Reading the interface of a minibinder against SFRICE_012726

The target is SFRICE_012726 from Ditrysia, possibly a single domain of that protein: MTEPELVEDFFGVYLLYCTNPKYKGRTYVGYTRDPNRRIMQHNKGIWAGGAHRTNNKGPWKMVVIVHGFPNNISALRFEWAWQNPTNSIRLQHLNLKKIPRKESEFKFKLRILSEMLRVGPWCRLPLIIRWLEPEYREEFPKQNIVSNYSFERHY

The starting design is a 69-residue minibinder: DQVERAVREVRSRFDLSGVDDDALRAFLRSFFSDIPEDASDEERIESAVRFVESLVENGDLEALFYLAQ

Predicted starting complex, target first:
């Protein structure tokens, strides 16, 4: 292990997209310190260390990964909030719910991501958004030209 | 204490025998700041279980040792 794959202090939170026609468009949000190993595990299945929710549904593509977190706890908080936007103190006031019939699960997950990057503490972290499958980036909110909806916090 | 109850619950559901109680408490306490203060004890514990489940699924339980300091 002397080659220059530099993975020290890598903490990543990723989004999977299912390309199997039977399950097309299903998503999975996960955490990893080694994205190459992790996507292989998901696609090989539970016997290789994958997850129950992705098992036997592949192939999966890891379409985007967020990294640059200062530690694994910070990344895990991001992952949890992305998975649970209605229960997070950081996100609950945004009322992030999937728009029926107008919004795919994938588009919704990207909208959640977009909002998370704009709220504390994550807006203050030096996060890097890496698109591993560039064609999937087109569904990410480019900019919010109708954005003057307040993100009011009702405590 | 909600943290202590959460520690007991996660230990009952996952094999955390290599993890010190102080490490687990610090980990869960830091997580609870992300949950609304009016969440019920049951909501907090279930969130803690799901949070630890993610660590188990990713094979990263050693994070609990590292961040308790």
């Amino acid at each position: 292990m002397t080659e220059p794959e530099l993975v020290e202090d890598f903490f990543g939170v990723y989004l999977l997209y299912c390309t199997n026609p039977k399950y097309k468009g299903r998503t999975y949000v996960g955490y990893t310190r080694d994205p190459n190993r992790r996507i292989m595990q998901h696609n090989k299945g539970i016997w290789a260390g994958g997850a129950h929710r992705t098992n036997n549904k592949g192939p999966w593509k890891m379409v985007v990964i967020v990294h640059g977190f200062p530690n694994n706890i910070s990344a895990l908080r991001f992952e949890w909030a992305w998975q649970n936007p209605t229960n997070s103190i950081r996100l609950q006031h945004l009322n992030l719910k999937k728009i029926p019939r107008k919004e795919s699960e994938f588009k919704f997950k990207l909208r959640i991501l977009s909002e998370m990057l704009r709220v504390g503490p994550w807006c203050r972290l030096p996060l890097i958004i890496r698109w591993l499958e560039p064609e999937y980036r087109e569904e990410f909110p480019k900019q919010n030209i109708v954005s003057n909806y307040s993100f009011e916090r009702h405590y | 204490d909600q943290v202590e109850r959460a520690v007991r619950e996660v230990r009952s559901r996952f094999d955390l025998s290599g993890v010190d109680d102080d490490a687990l408490r610090a980990f869960l306490r830091s997580f609870f700041s992300d949950i609304p203060e009016d969440a019920s004890d049951e909501e907090r514990i279930e969130s803690a279980v799901r949070f630890v489940e993610s660590l188990v699924e990713n094979g990263d339980l050693e994070a609990l040792f590292y961040l308790a300091q």

The site centers on a helical stretch of the target bearing Ile73, Leu76, Arg77, Glu79 and Trp80. The target's Tyr31 and Arg38 lie toward one side, and its Asn87, Ile89, Arg90 and Gln92 toward the other. The binder faces this surface mainly with its second and third helices, the loop between them and the start of its fourth helix.

All structures and binding effects described here are computed, not measured. Each mutant is made from, and compared with, the best design so far, called the template. Substitutions always refer to the binder.

Mutant 1. Does N58L improve binding to the target? Prediction: No, it makes binding worse. The binder's Asn58, in the third helix, lies against the target's Tyr31 and hydrogen bonds to that residue's backbone and to Arg38. Leucine is similar in size, but its side chain cannot form such bonds. Their loss is a plausible cause, though the mutant's placement is too uncertain to show new contacts.

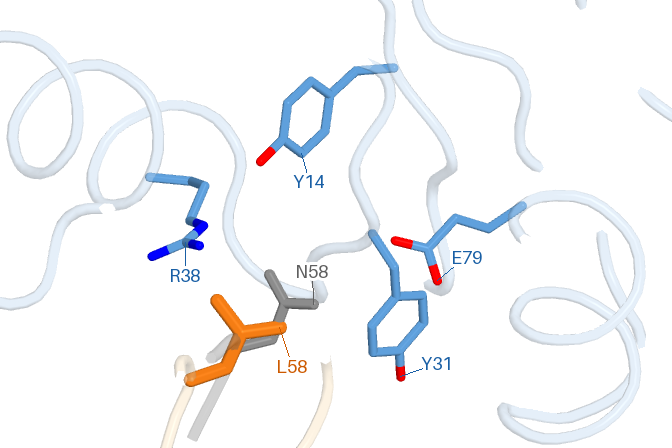
N58L laid onto the earlier design's pose near the target's Tyr31 and Arg38, with the old side chain gray, the new one orange and target residues blue. In every panel, a dashed line is a polar contact in that particular model; the text counts only contacts that most of the models share.

Mutant 2. Is D60I harmful or helpful to the complex? Prediction: Harmful. The binder's Asp60, in the fourth helix, rests against the target's Tyr31 and hydrogen bonds to it. Isoleucine offers only a nonpolar surface, and its branched shape is awkward in some backbone conformations. Either could matter, since no reliable complex emerges to distinguish them. The starting design remains the template.

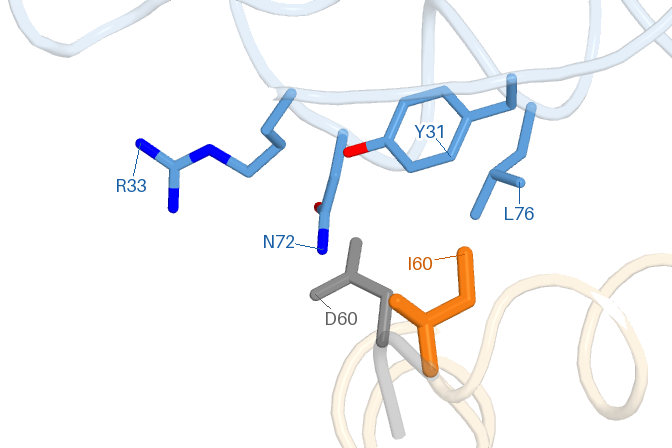
D60I beside the target's Tyr31, Arg33, Asn72 and Leu76.

Mutant 3. Does P36K impair binding? Prediction: No, it improves binding. Pro36, in the binder's loop, sits against the target's Ile89 and Gln92. Lys36 keeps the Gln92 contact, leans on the target's Asn87 and forms a backbone-to-backbone hydrogen bond with it, although the binder's Phe27 leaves the target's Ile73. Replacing proline frees a backbone NH and relaxes the loop, which may help lysine's long side chain settle here. P36K enters the template.

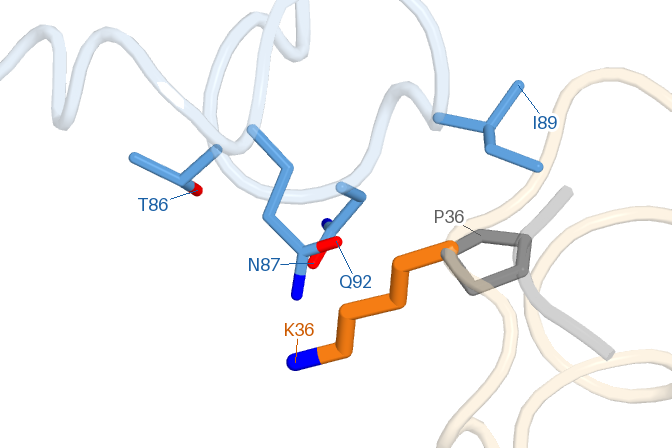
P36K with the target's Asn87, Ile89 and Gln92.

Mutant 4. Does N58I improve binding? Prediction: No, it weakens binding. In this template the binder's Asn58 only grazes the target's Arg38, and isoleucine does the same. Elsewhere, the binder's Phe27 regains the target's Ile73 while its Leu67 loses it, and its Asp34 meets the target's Trp80. These exchanges do not clearly explain the decline, but another nonpolar residue has fared poorly at position 58.

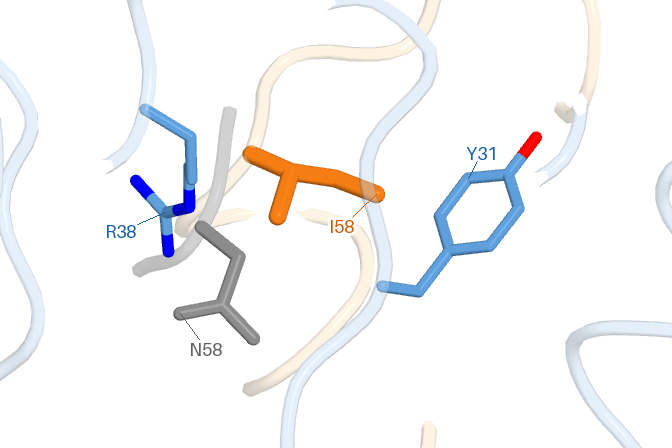
N58I near the target's Tyr31 and Arg38, with the old binder laid onto the new pose.

Mutant 5. Is S30Y harmful or helpful? Prediction: Neither; it is roughly neutral. Ser30, in the binder's second helix, hydrogen bonds to the target's Arg77. Tyrosine could in principle stack against an arginine, but here it makes only glancing contact. The position seems to tolerate a large ring without profiting from it, and the template keeps serine.

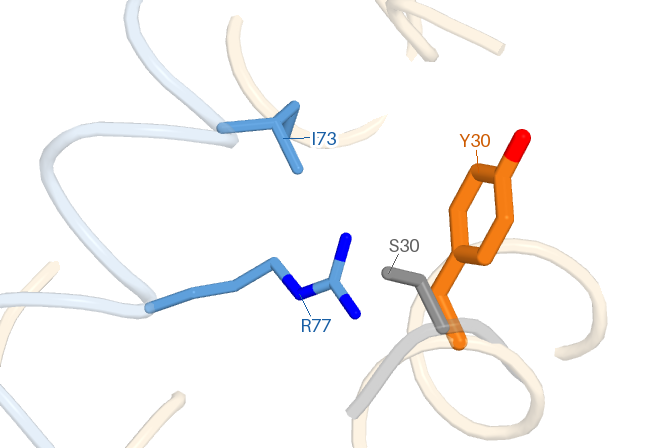
S30Y next to the target's Ile73 and Arg77.

Mutant 6. Does D60H impair binding? Prediction: No, binding improves. The binder's Asp60 now just skims the target's Tyr31, whereas His60 lies against it and hydrogen bonds to its backbone. The binder's Phe27 also gains contact with the target's Ile73, and its Ala63 with Asn72. Unlike isoleucine, histidine combines a flat packing surface with polar atoms, which probably suits this spot. D60H is carried forward.

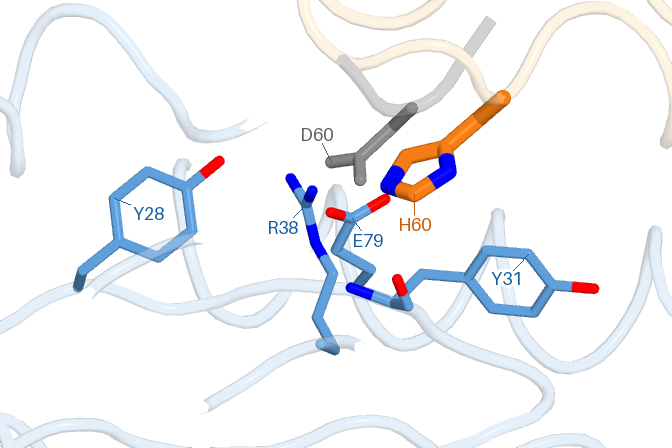
D60H with the target's Tyr28, Tyr31, Arg38 and Glu79.

Mutant 7. Does L55A improve binding? Prediction: No, it makes binding far worse. Leu55, in the binder's third helix, makes a hydrophobic contact with the target's Leu76. Alanine is too short to maintain it, and the newly gained contacts of the binder's Phe27 and Ala63 disappear too. Removing so much side chain probably leaves a gap that unsettles the neighboring packing.

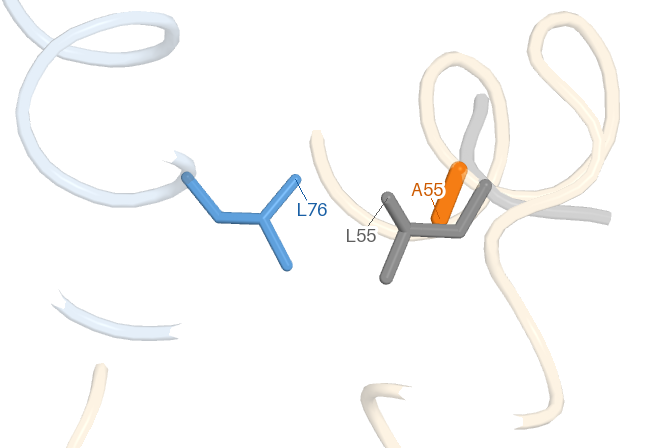
L55A facing the target's Leu76.

Mutant 8. Is D34M harmful or helpful? Prediction: Very harmful. Asp34, in the binder's second helix, forms salt bridges with the target's Arg77 and Arg90 and a backbone-to-backbone hydrogen bond with Ile89. Methionine keeps the backbone bond and nestles against the target's Arg77 and Trp80, but it has no charge. The binder's Ala63 also loses the target's Asn72. Added packing apparently cannot replace a carboxylate between these arginines.

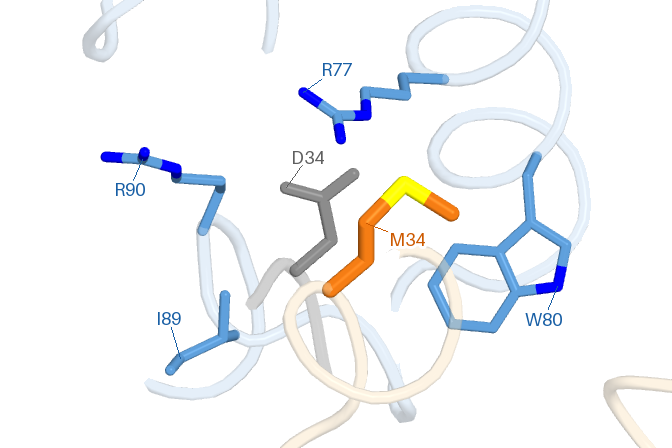
D34M among the target's Arg77, Trp80, Ile89 and Arg90.

Mutant 9. Do S30D, S47H and L55V together impair binding? Prediction: No, they improve it. The binder's Asp30 keeps serine's contact with the target's Arg77 and adds a salt bridge. In the third helix, His47 reaches the target's Trp80 and Asn87, where serine had no lasting partner. Val55 only brushes the target's Leu76, less contact than leucine made, though it retains more bulk than alanine. The new contacts may outweigh that loss, but no substitution can be credited alone. All three join the template.

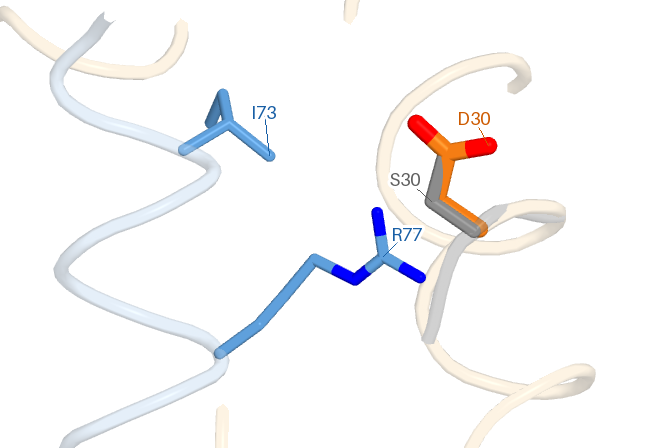
S30D beside the target's Ile73 and Arg77.

Mutant 10. Do E37P, E43A and H60A together improve binding? Prediction: No, they make it worse. In the binder's loop, Pro37 touches the target's Ile89 as glutamate did, and position 43 in the third helix stays clear of the target either way. Ala60 gives up histidine's packing and hydrogen bond at the target's Tyr31, leaving faint contacts with Tyr31, Asn72 and Leu76. Gains elsewhere, including a hydrogen bond from the binder's Ser54 to the target's Glu79, do not compensate. Losing His60 is a plausible cause, but it is not tested alone.

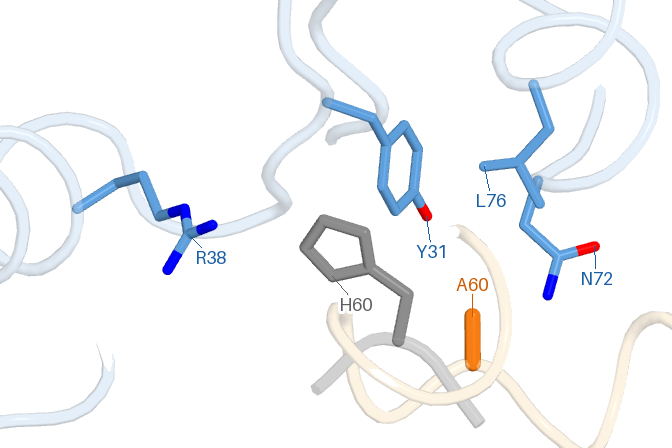
H60A near the target's Tyr31, Asn72 and Leu76.

Mutant 11. Is N58H harmful or helpful? Prediction: Harmful. The binder's Asn58 now hydrogen bonds to the target's Tyr28 and Arg38. Histidine bonds to and rests on Tyr28, but holds Arg38 only through a backbone hydrogen bond. Despite new hydrogen bonds elsewhere, the binder's Phe27 and Asp30 lose their packing with the target's Ile73 and Arg77, respectively. Polarity alone seems insufficient at position 58, so size and shape probably matter too.

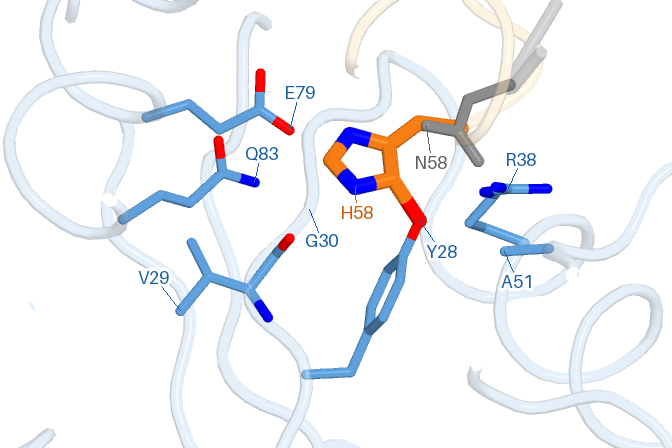
N58H with the target's Tyr28, Arg38 and Glu79.

Mutant 12. Do K36P, E37P and D38S together impair binding? Prediction: Yes, severely. In the template's loop, Lys36 engages the target's Asn87, Glu37 rests on Ile89 and Asp38 lightly meets Gln92. The mutant has no dependable placement, so its contacts cannot be read. Consecutive prolines may lock the loop into an unsuitable shape, and reversing P36K fits the earlier result, but the individual effects cannot be separated.

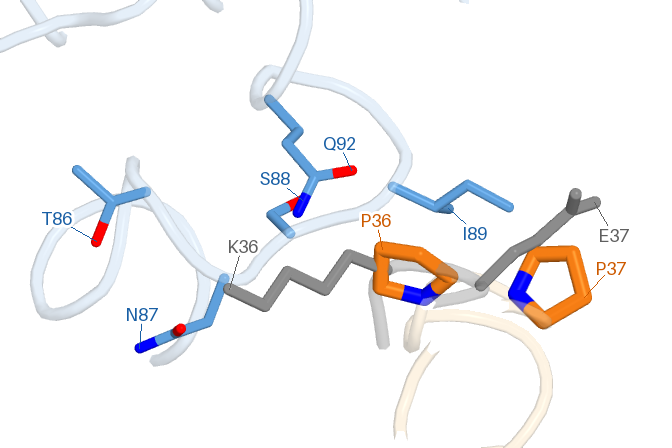
K36P and E37P near the target's Asn87, Ile89 and Gln92.

Mutant 13. Does N58G improve binding? Prediction: No, binding gets worse. Glycine drops the hydrogen bonds that the binder's Asn58 makes to the target's Tyr28 and Arg38, leaving only a marginal touch on Arg38. Farther away, the binder's Asp30 loses its salt bridge and packing with the target's Arg77. Simply making room does not help, which suggests that the asparagine side chain does useful work.

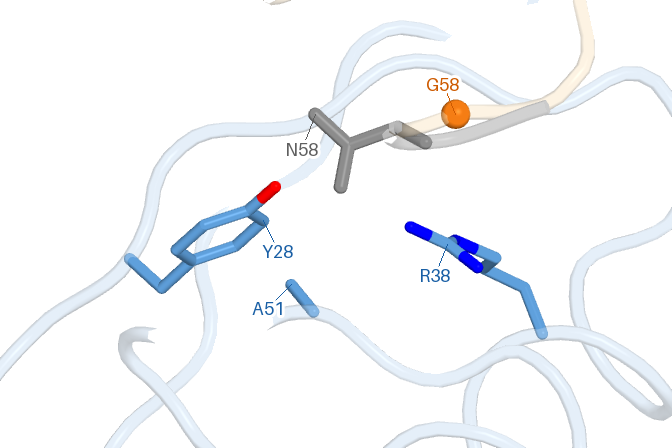
N58G beside the target's Tyr28 and Arg38.

Mutant 14. Is L64K harmful or helpful? Prediction: Harmful. Leu64, in the binder's fourth helix, has only slight contact with the target's Ile73, and lysine has no consistent partner. The wider effects are more telling: the binder's His60 lets go of the target's Tyr31 and its Asp30 loses packing with Arg77, while its Tyr66 meets Arg33 and Asn72. The leucine may help position this helix, a job that a charged residue does poorly.

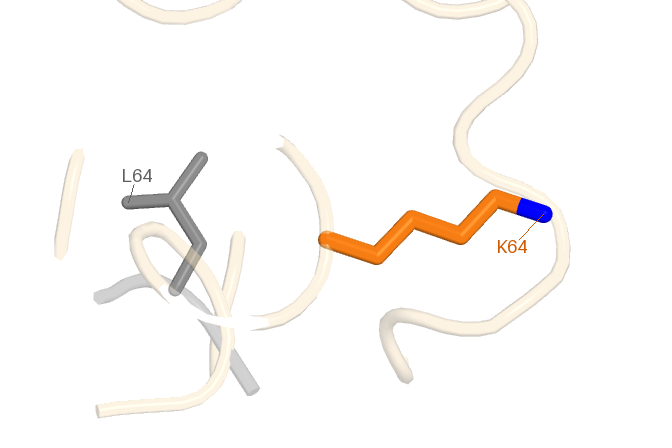
L64K with the old binder laid onto the new pose and no target residue near enough to draw.

Mutant 15. Does N58F impair binding? Prediction: Yes, by a wide margin. Phenylalanine lies against the target's Tyr28, and a backbone hydrogen bond to Arg38 is present, but the ring cannot reproduce asparagine's side-chain bonds. The binder's Ala63 also leaves the target's Asn72. Being both bulky and nonpolar, phenylalanine may combine the drawbacks of earlier substitutions here.

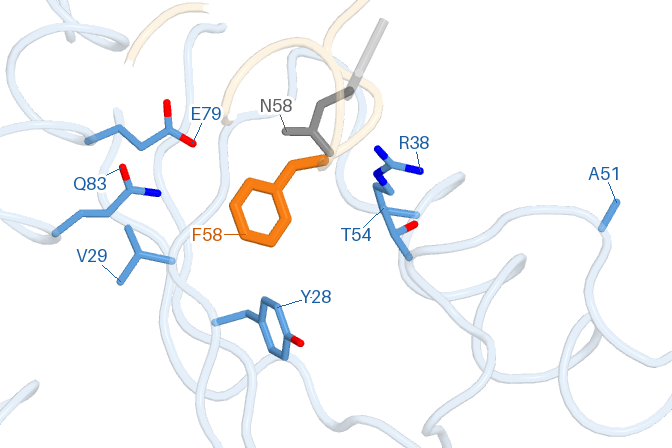
N58F among the target's Tyr28, Arg38, Glu79 and Gln83.

Mutant 16. Does K36D improve binding? Prediction: No, it makes binding much worse. The binder's Lys36 packs with the target's Asn87 and bonds to its backbone, whereas the aspartate mutant cannot be placed with confidence. Aspartate also has a backbone NH, so merely avoiding proline is not enough. Lysine's length or positive charge probably matters, especially in a loop where the binder already carries Glu37 and Asp38.

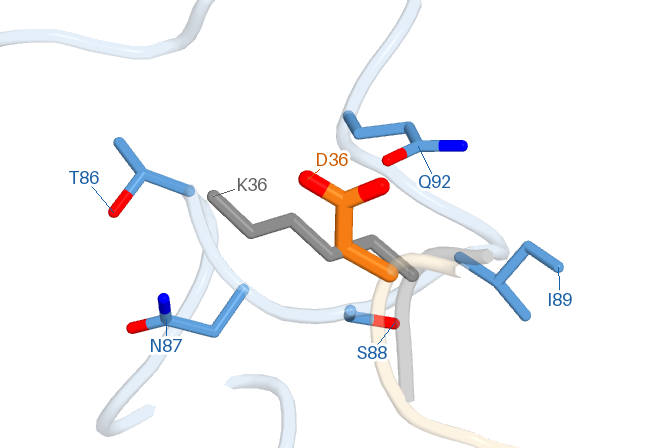
K36D near the target's Thr86, Asn87, Ile89 and Gln92.

Mutant 17. Is S54R harmful or helpful? Prediction: Helpful. Ser54, in the binder's third helix, makes no persistent contact in this template, while arginine reaches the target's Glu79 and forms a salt bridge. The binder's His47 gains a hydrogen bond to the target's Trp80 and contact with Asn84, and its Phe51 meets Arg77. The gains appear to outweigh lost packing at the binder's Asp30 and lost hydrogen bonds from its Asn58 and His60. S54R enters the template.

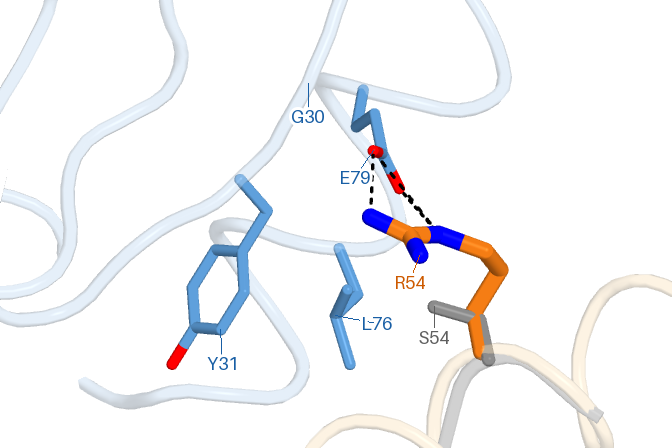
S54R with the target's Tyr31, Leu76 and Glu79, the old binder laid onto the new pose.

Mutant 18. Does A39V impair binding? Prediction: No; binding is left about the same. Ala39, in the binder's loop, makes no regular contact with the target, and valine only just reaches its Asn87. The binder's Lys36 gains contacts with the target's Thr86 and Ile89, while its Glu37 loses Ile89 and its Asp38 loses a hydrogen bond to Gln92. This looks like an even trade, and the template keeps alanine.

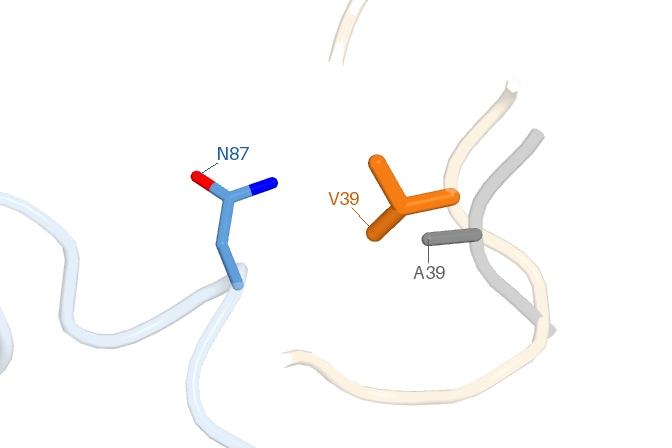
A39V beside the target's Asn87.

The best design overall is mutant 17, which carries S30D, D60H, P36K, S47H, L55V and S54R. It is predicted to bind far better than the starting design, with a confidently modelled interface.

Its sequence is: DQVERAVREVRSRFDLSGVDDDALRAFLRDFFSDIKEDASDEERIEHAVRFVERVVENGHLEALFYLAQ

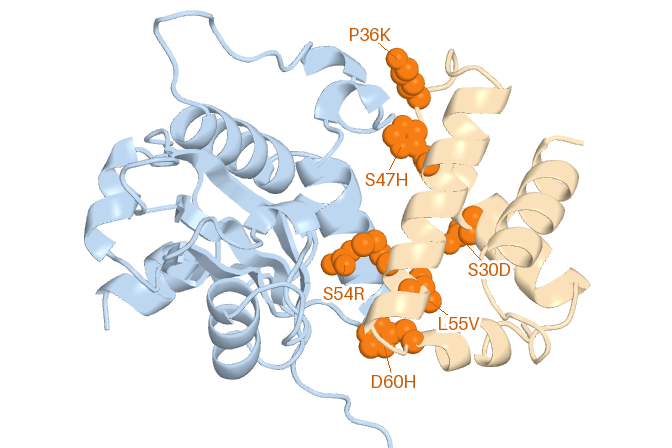
The whole final complex, with the target pale blue, the binder pale orange and side chains that differ from the start shown as orange spheres.

What does this target want from a binder? The predictions favor a hydrophobic center flanked by matched charges. The binder's Phe27, Phe31, Ile35 and Phe51 cover the target's Ile73, Leu76 and Trp80, although none is varied here. An acid at binder position 34 pairs with the target's Arg77 and Arg90, and a long basic side chain at 54 reaches Glu79. Asp30 and His47 add binder contacts with Arg77 and Trp80, respectively, but their support comes only from a combined mutant.

At the edges, the predictions favor lysine at binder position 36 beside the target's Asn87, and histidine at 60 against its Tyr31. At binder position 58, the compact, polar asparagine outperforms every replacement tried. Positions 55 and 64 appear to need some hydrophobic bulk, even where direct contact is slight.

The predictions argue against removing the charge at binder position 34, placing aspartate or proline at 36, shrinking 55 to alanine, putting nonpolar side chains at 58 or 60, and introducing lysine at 64.